Client: Which surface of the target does this antibody Fv cover?

Consultant: A largely acidic face of small ribosomal subunit protein eS6 from Halosegnis, spanning the N-terminal strands, nearby helices and loops, and the C-terminal tail. Every structure and every gain, loss or tie here is a computational estimate, not a measurement.

Client: Here is the target: MADFQIVVGDPSDGMTYQLEIDGQDANRFIGRSLGDEVDGEAIGLSGATLELTGGSDTAGRPMRSDVRGPNTESILVTGGTGYNPERDGERRRVTVRGAEVSDETRQINVKVTGDDTDVAAVLGDEESDDE

And the starting binder: VH: QVQLQQSGPEVVKPGASVKMSCKASGYTFTVRRIHWVRQKPGQGLDWIGYINPHSGYTDYDEKFKGKATLTSDTSTSTAYMELSSLRSEDTAVYYCARKGGHGKPTSGFKYWGQGTLVTVSS VL: DIVMTQSPDSLAVSLGERVTMNCKSSQSLYDDIYGRDELAWYQQKPGQSPKLLIYWASTLYSGVPDRFSGSGSGTDFTLTISSVQAEDVAVYYCQQDYSGYTFGGGTKLEIK

The predicted pose of the binder on its target:
Amino acid sequence: MADFQIVVGDPSDGMTYQLEIDGQDANRFIGRSLGDEVDGEAIGLSGATLELTGGSDTAGRPMRSDVRGPNTESILVTGGTGYNPERDGERRRVTVRGAEVSDETRQINVKVTGDDTDVAAVLGDEESDDE
Amino acid sequence: QVQLQQSGPEVVKPGASVKMSCKASGYTFTVRRIHWVRQKPGQGLDWIGYINPHSGYTDYDEKFKGKATLTSDTSTSTAYMELSSLRSEDTAVYYCARKGGHGKPTSGFKYWGQGTLVTVSS
Amino acid sequence: DIVMTQSPDSLAVSLGERVTMNCKSSQSLYDDIYGRDELAWYQQKPGQSPKLLIYWASTLYSGVPDRFSGSGSGTDFTLTISSVQAEDVAVYYCQQDYSGYTFGGGTKLEIK
């Protein structure tokens, strides 16, 4: 059964929120890829839309938008997610996770788009609201 | 302030069932899991399971499957645990709990109910 | 299942002494995604609910006195009280939530 941690970015206030989703709510993300949208209802944000921006698998491998499908691949990279080169321009093969969410996904990063929903009012806890 | 308020103590006979409650306040009930923990007299802490109030999803430690049933009512912000086929060894304090967070859930549980004592005696 | 083992089962110390207690997990608790250990420490006084002291192995929760500290990584963790106060009489539990949710057996702290 799918069980994800969701990191929600709210561009309107620059804050991030985390929550755990499972069951039918988690299933709404299965098969979606980075760049896709999911209805905010999946995390209790009625009227909002979520854009998938990143994530990691259960082994900590980053998801890459340029790797199609849910499987891992060994790719040649010069930098970016999953690689810090020791020399300028150096390339290395790294194992990364494809862009598609699956049962092997652990964390999904999303941003809230196209809405004026008060994300802090729904997803914030008391300590986050006490700034 | 986040608070978890549990129902009062129960005295029941072997073979009976009991249903206890955990009323949450001070936060949006559906955005966090409610966990349940057992503590037998003079003993340590045993995790029972959780419910996610938004999805209704539950997960249980293997030894509590068939013993505990977790439900919730989002209209009253209340989680419930029902314990069935009670025996004297089920005598314990039962806590509800929630993880803490500053935008990220902490490891461990920050918020605890006061506990519900269940006494199983003939 | 991850097994959590605490030692010692109990100890008695004088006020002002430094106390250490240990927690060992059967598997690494290190979370590669966040770069931290998924380990918490609790204090439970008689007749009370557990109180979270430390999360992520070494992060002190707000409002907890700074005489408490946590250390360790992977499978071996330590809770330290730098100068024991009378109010520190309690049972201390560690807990992992890396995979499932498992508590240690506890360490009882008493004052001589």

Consultant: Numbering runs sequentially along each chain. Binder residues carry VH or VL, and unlabelled residues are the target's. Each candidate is built on and compared with the template, the best design so far.

Client: I'm deciding whether to order VH T28M. Does it bind better or worse?

Consultant: Worse; predicted binding drops. VH Thr28, in CDR-H1, hydrogen-bonds to the Val122 backbone. Methionine has no hydroxyl to make that bond, which may be why the candidate finds no reliable pose.

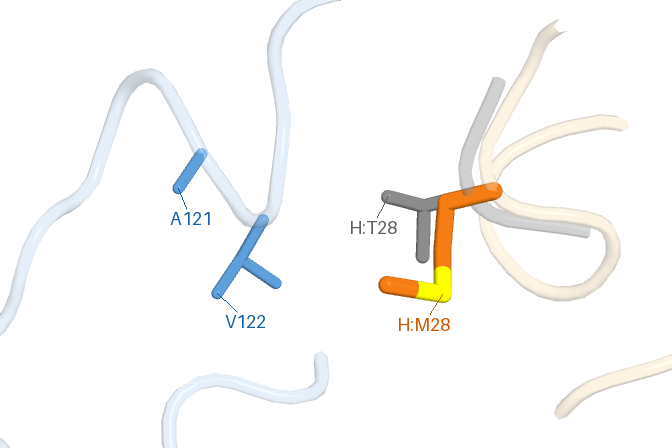
VH T28M near target Ala121 and Val122, with the old side chain gray, the new one orange and target residues blue. Each close-up shows one of several predicted models, with close polar atoms joined by dashes; the text follows the consensus of the predictions, so the two can differ.

Client: I only have budget for improvements. Does VH K99E with G101A and K104Y qualify?

Consultant: It doesn't; computed binding falls steeply. In CDR-H3, VH Lys99 forms a salt bridge with Glu20, while VH Gly101 and VH Lys104 only graze Asp125 and Gln18. The candidate can't be placed with confidence. Glutamate facing Glu20 suggests repulsion, but the three mutations aren't separated.

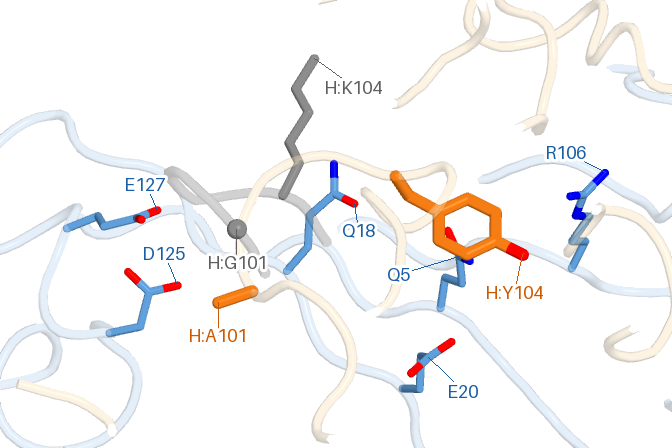
VH K104Y and G101A, overlaid on the template's pose, near target Gln18, Glu20 and Asp125.

Client: Would VH K110F help or hurt?

Consultant: Help, by prediction, so it becomes the template. Neither side chain at this CDR-H3 position touches the target steadily, suggesting an indirect effect. VH Val2, VH Gly26 and VH Thr28 gain contacts with Asp125, Glu126 and Val122, respectively, though losses include VH Arg32's salt bridge to Asp125.

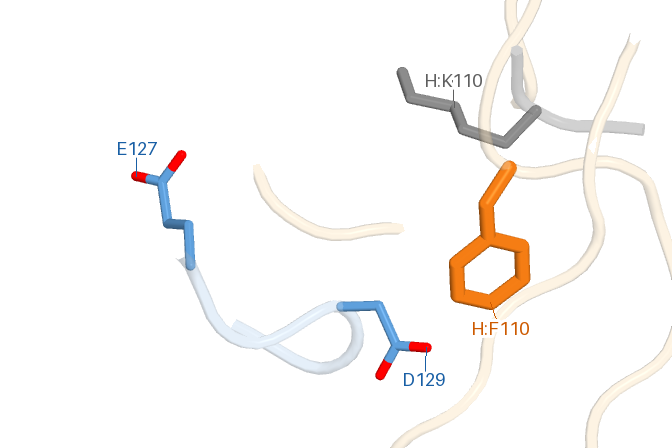
VH K110F with target Glu127 and Asp129.

Client: Does VH H102Y enhance binding?

Consultant: No, it reduces modelled binding. VH His102, in CDR-H3, lies against Tyr17, Gly124 and Asp125 and hydrogen-bonds to the Asp125 backbone. Tyrosine also reaches Met15 and Ser128 but loses that bond, and VH Arg32 loses its bond to Gln18. The wider packing apparently doesn't compensate.

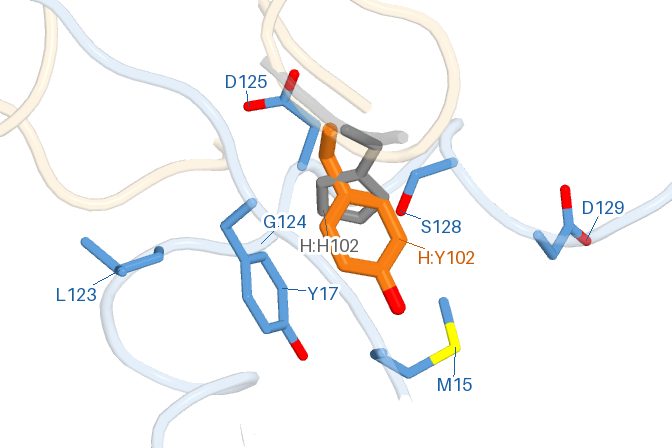
VH H102Y among target Met15, Tyr17, Asp125 and Ser128.

Client: Does VH V31A with N52I and F110L weaken binding?

Consultant: Yes, greatly, in the prediction. VH Val31 rests on Leu123, VH Asn52 in CDR-H2 hydrogen-bonds to Asp22 and the Glu20 backbone, and VH Phe110 has no steady partner. No dependable pose emerges. Alanine offers less packing and isoleucine has no polar side chain, so several losses could contribute.

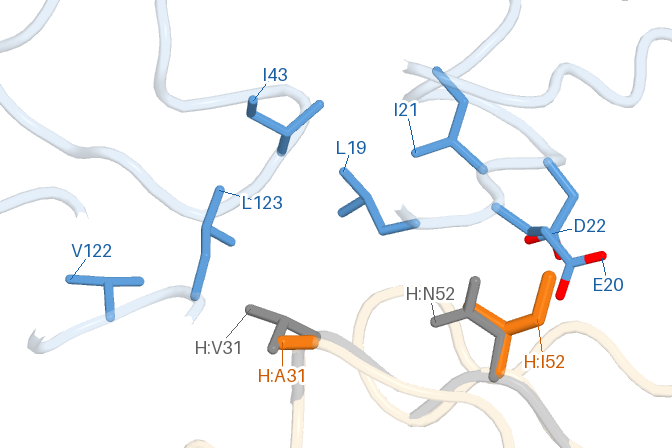
VH V31A and N52I, overlaid on the template's pose, near target Glu20, Asp22 and Leu123.

Client: Would VL Y34E be a better or worse one to order?

Consultant: Much worse; expected binding drops sharply. VL Tyr34, in CDR-L1, leans on Gln107 and hydrogen-bonds to it. With glutamate the pose is uncertain, perhaps because another negative charge is unwelcome near this acidic target.

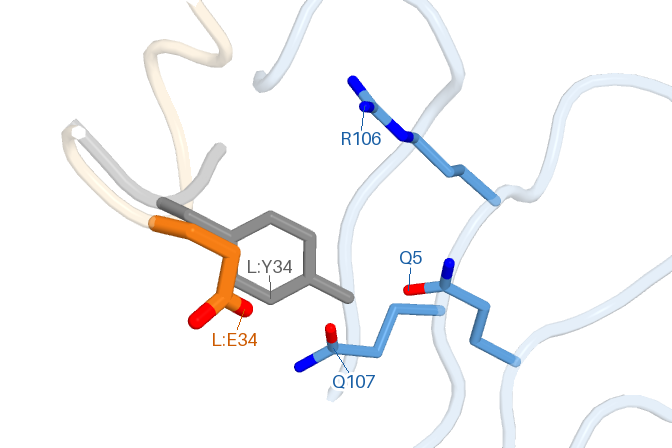
VL Y34E near target Gln5, Arg106 and Gln107.

Client: Does VH H102R qualify for my budget?

Consultant: It doesn't; predicted binding is flat, and the template stays. Arginine keeps histidine's Tyr17 contact and Asp125 backbone bond, and reaches Glu127 and Asp130 as other tail contacts lapse. Keeping that bond may explain why it fares better than tyrosine.

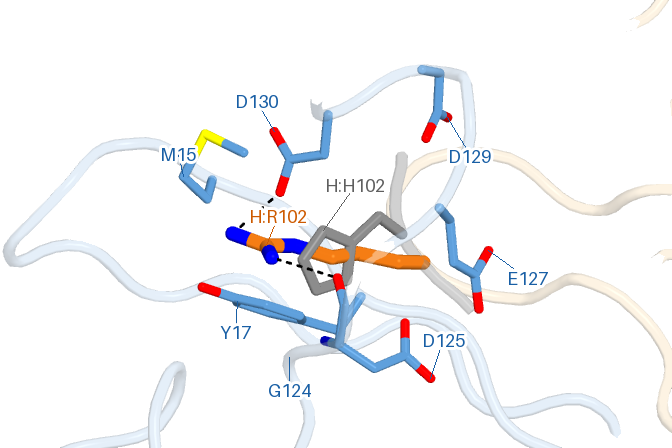
VH H102R among target Tyr17, Asp125, Glu127 and Asp130.

Client: Would VH H102Y, K104R and F110K together help or hurt?

Consultant: Hurt, and heavily, as modelled. The template's VH His102 bonds to Asp125 and its VH Lys104 backbone to Gln18, but the candidate's contacts can't be trusted. It repeats an unfavorable mutation and undoes a favorable one, so arginine's own effect is unknown.

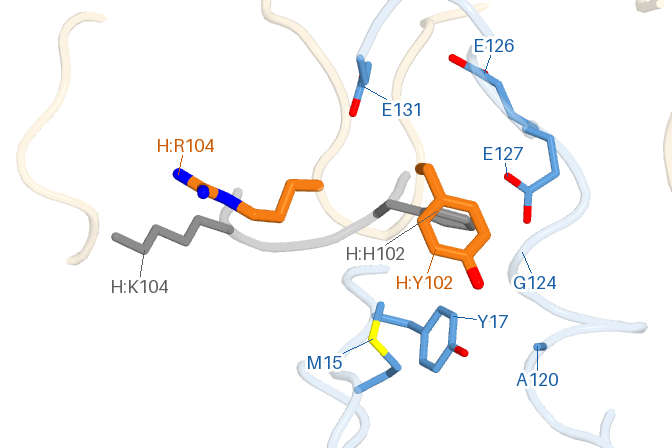
VH H102Y and K104R with target Met15, Tyr17 and Glu126.

Client: Do VH G26R and P105R with VL I33K enhance binding?

Consultant: No, they greatly reduce computed binding. VH Gly26 pairs backbones with Glu126, VH Pro105 sits against Gln18, and VL Ile33 touches Gly60 and Arg106. No clear pose survives. Replacing glycine and proline could reshape the loops, and lysine could repel Arg106.

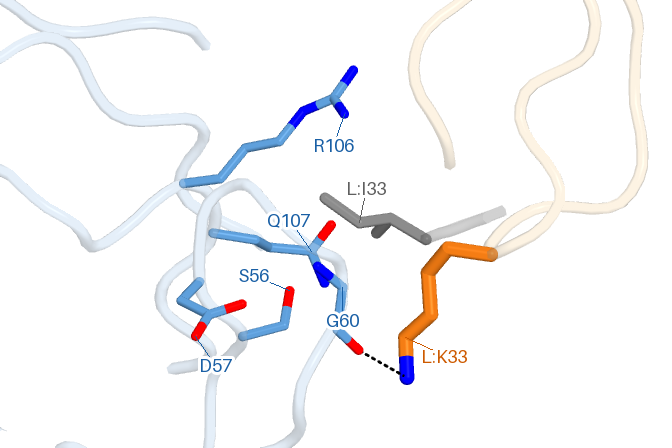
VL I33K near target Ser56, Gly60 and Arg106.

Client: Does VH T28V with R33N and K104L weaken binding?

Consultant: Yes, the predicted loss is large. VH Arg33, in CDR-H1, forms salt bridges with Asp3, Glu20 and Asp22, which neutral asparagine cannot. Valine lacks the hydroxyl linking VH Thr28 to the Ala121 and Val122 backbones, while VH Lys104 meets Gln18 through its own backbone. The pose is unresolved, and the blame can't be divided.

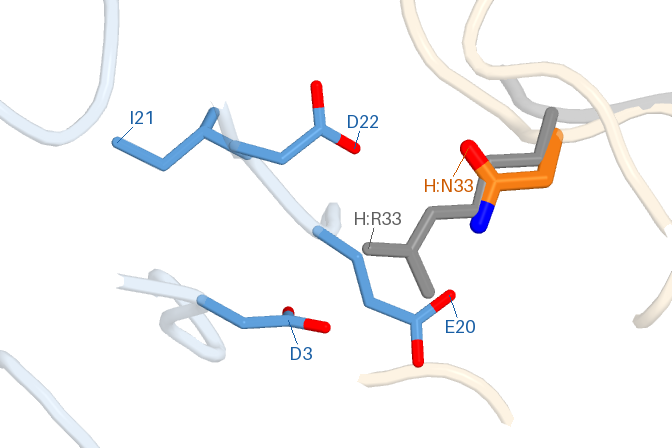
VH R33N, overlaid on the template's pose, near target Asp3, Glu20 and Asp22.

Client: I'm considering VH T28I with N52L and R98K. Better or worse?

Consultant: Far worse, by prediction. Hydrocarbon side chains replace the hydrogen-bonding groups of VH Thr28 and VH Asn52, and lysine may not reproduce VH Arg98's salt bridge with Asp125. Any of these could explain the lack of a convincing pose.

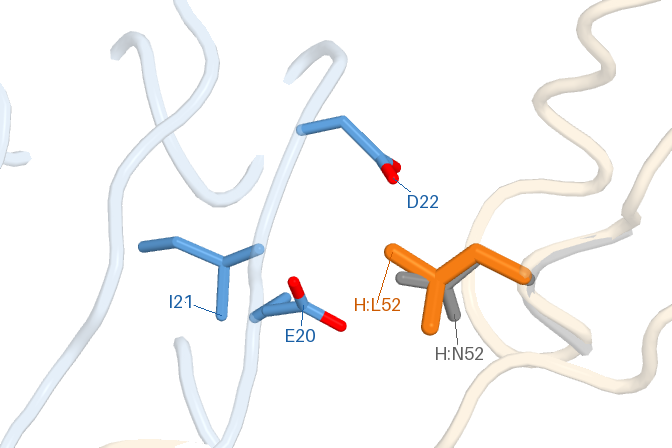
VH N52L, overlaid on the template's pose, near target Glu20, Ile21 and Asp22.

Client: Does VL Y34N earn a place in the budget?

Consultant: It does; expected binding goes up, making it the template. Asparagine keeps the Gln107 hydrogen bond without tyrosine's packing. VH Thr106 gains a bond to Gln18, VL Tyr98 settles against Arg106, and VL Ile33 moves from Gly60 and Arg106 to Ser56. A smaller, neutral side chain may let the loops reseat.

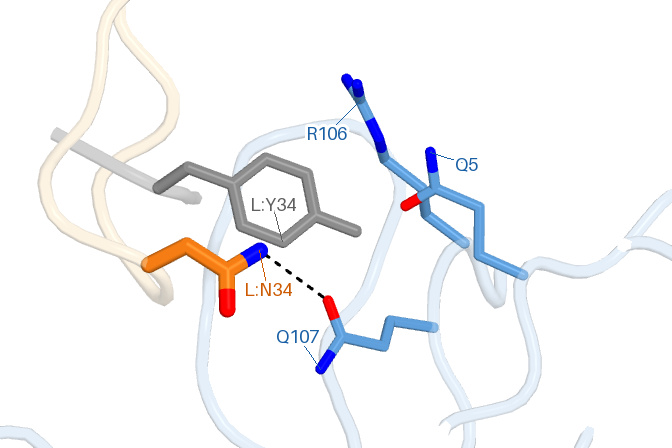
VL Y34N near target Gln5, Arg106 and Gln107.

Client: Would VH G101A with VL D32G and R36I help or hurt?

Consultant: Help, as computed, and all three enter the template. VH Gly101's backbone bond to Gln18 gives way to alanine brushing Asp125. VL Asp32 only skims Gly60, and neither new VL residue has a steady partner. VH Asn52 picks up a bond to the Glu20 backbone, but VH His102 and VH Thr106 lose theirs to Asp125 and Gln18. These contacts don't explain the gain.

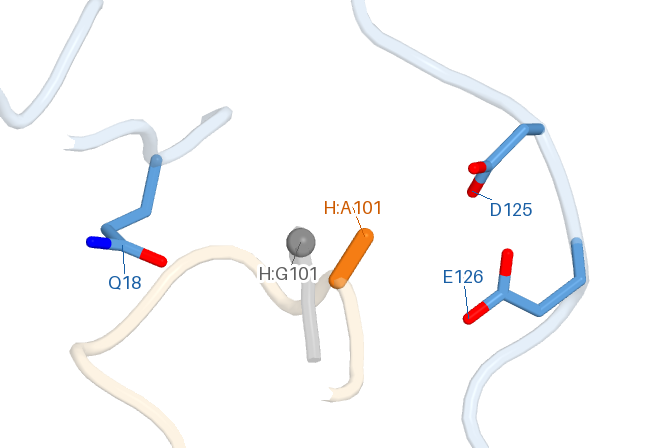
VH G101A near target Gln18, Asp125 and Glu126.

Client: Does VH R32L enhance binding?

Consultant: No, it sharply reduces predicted binding. VH Arg32, in CDR-H1, hydrogen-bonds to the backbones of Gln18 and Leu123. Leucine merely rests against Leu19 and Leu123, apparently a poor substitute for bonds spanning two target segments.

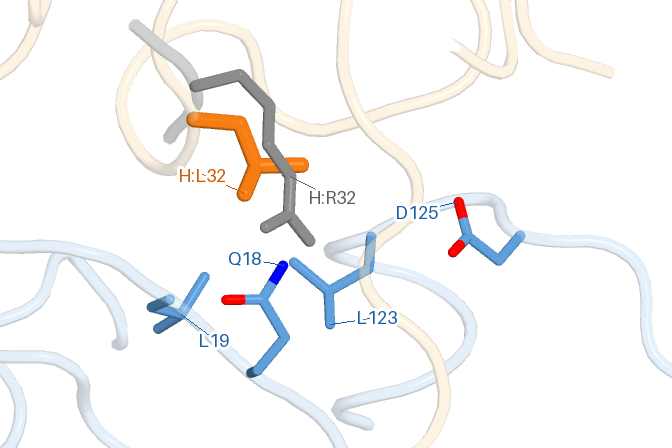
VH R32L among target Gln18, Leu19, Leu123 and Asp125.

Client: Does VH R33K weaken binding?

Consultant: Yes, severely, in the model. Lysine keeps the salt bridges to Asp3, Glu20 and Asp22, though VH Asn52 loses its Glu20 backbone bond. That hardly accounts for so large a drop; arginine's broad, flat guanidinium may fit this acidic cluster better.

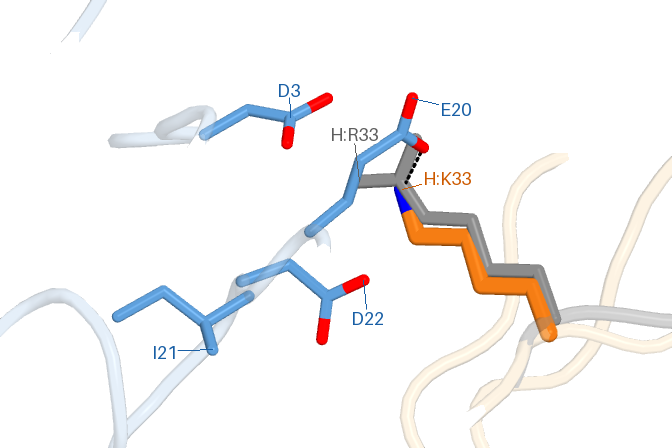
VH R33K near target Asp3, Glu20 and Asp22.

Client: If I order VL I33E, does it bind better or worse?

Consultant: Neither; predicted binding is about the same, so the template stays. Glutamate touches Ser56 as isoleucine does. New contacts elsewhere, including a salt bridge from VL Asp31 to Arg106, bring no net benefit.

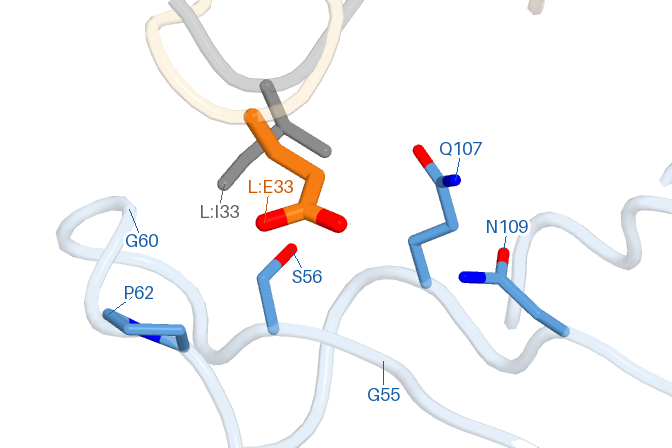
VL I33E near target Ser56, Gly60 and Gln107.

Client: Which design is best overall?

Consultant: The one carrying VH G101A and K110F with VL D32G, Y34N and R36I. It is predicted to bind far better than the start, with a confidently modelled interface. Its sequence is: VH: QVQLQQSGPEVVKPGASVKMSCKASGYTFTVRRIHWVRQKPGQGLDWIGYINPHSGYTDYDEKFKGKATLTSDTSTSTAYMELSSLRSEDTAVYYCARKGAHGKPTSGFFYWGQGTLVTVSS VL: DIVMTQSPDSLAVSLGERVTMNCKSSQSLYDGINGIDELAWYQQKPGQSPKLLIYWASTLYSGVPDRFSGSGSGTDFTLTISSVQAEDVAVYYCQQDYSGYTFGGGTKLEIK

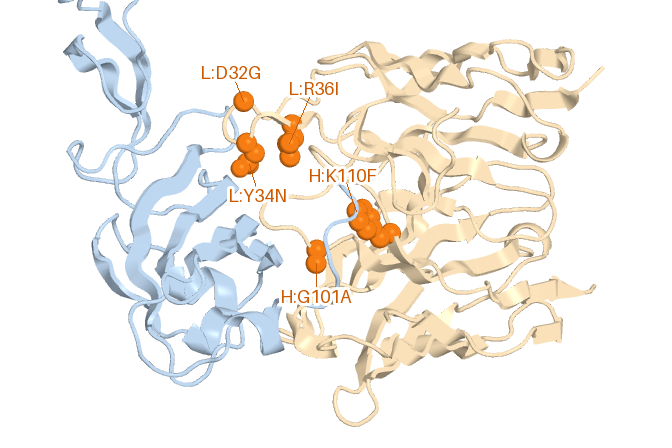
The final complex, with the target pale blue, the binder pale orange and side chains differing from the start as orange spheres.

Client: So what does this target want from a binder?

Consultant: The predictions favor well-placed positive charges: arginine specifically at VH 33 for Asp3, Glu20 and Asp22, and at VH 32 for the Gln18 and Leu123 backbones. VH Lys99 and VH Arg98 pair with Glu20 and Asp125, and VH Asn52 with Asp22, though none of these is varied alone. They also favor hydrogen-bonding side chains: threonine at VH 28, histidine or arginine at VH 102, and small, neutral asparagine at VL 34. Phenylalanine at VH 110 seems to help indirectly, and VL 33 tolerates glutamate.

They disfavor trading the VH polar anchors for hydrophobic packing, putting glutamate at VL 34, and adding positive charge indiscriminately just because the target is acidic.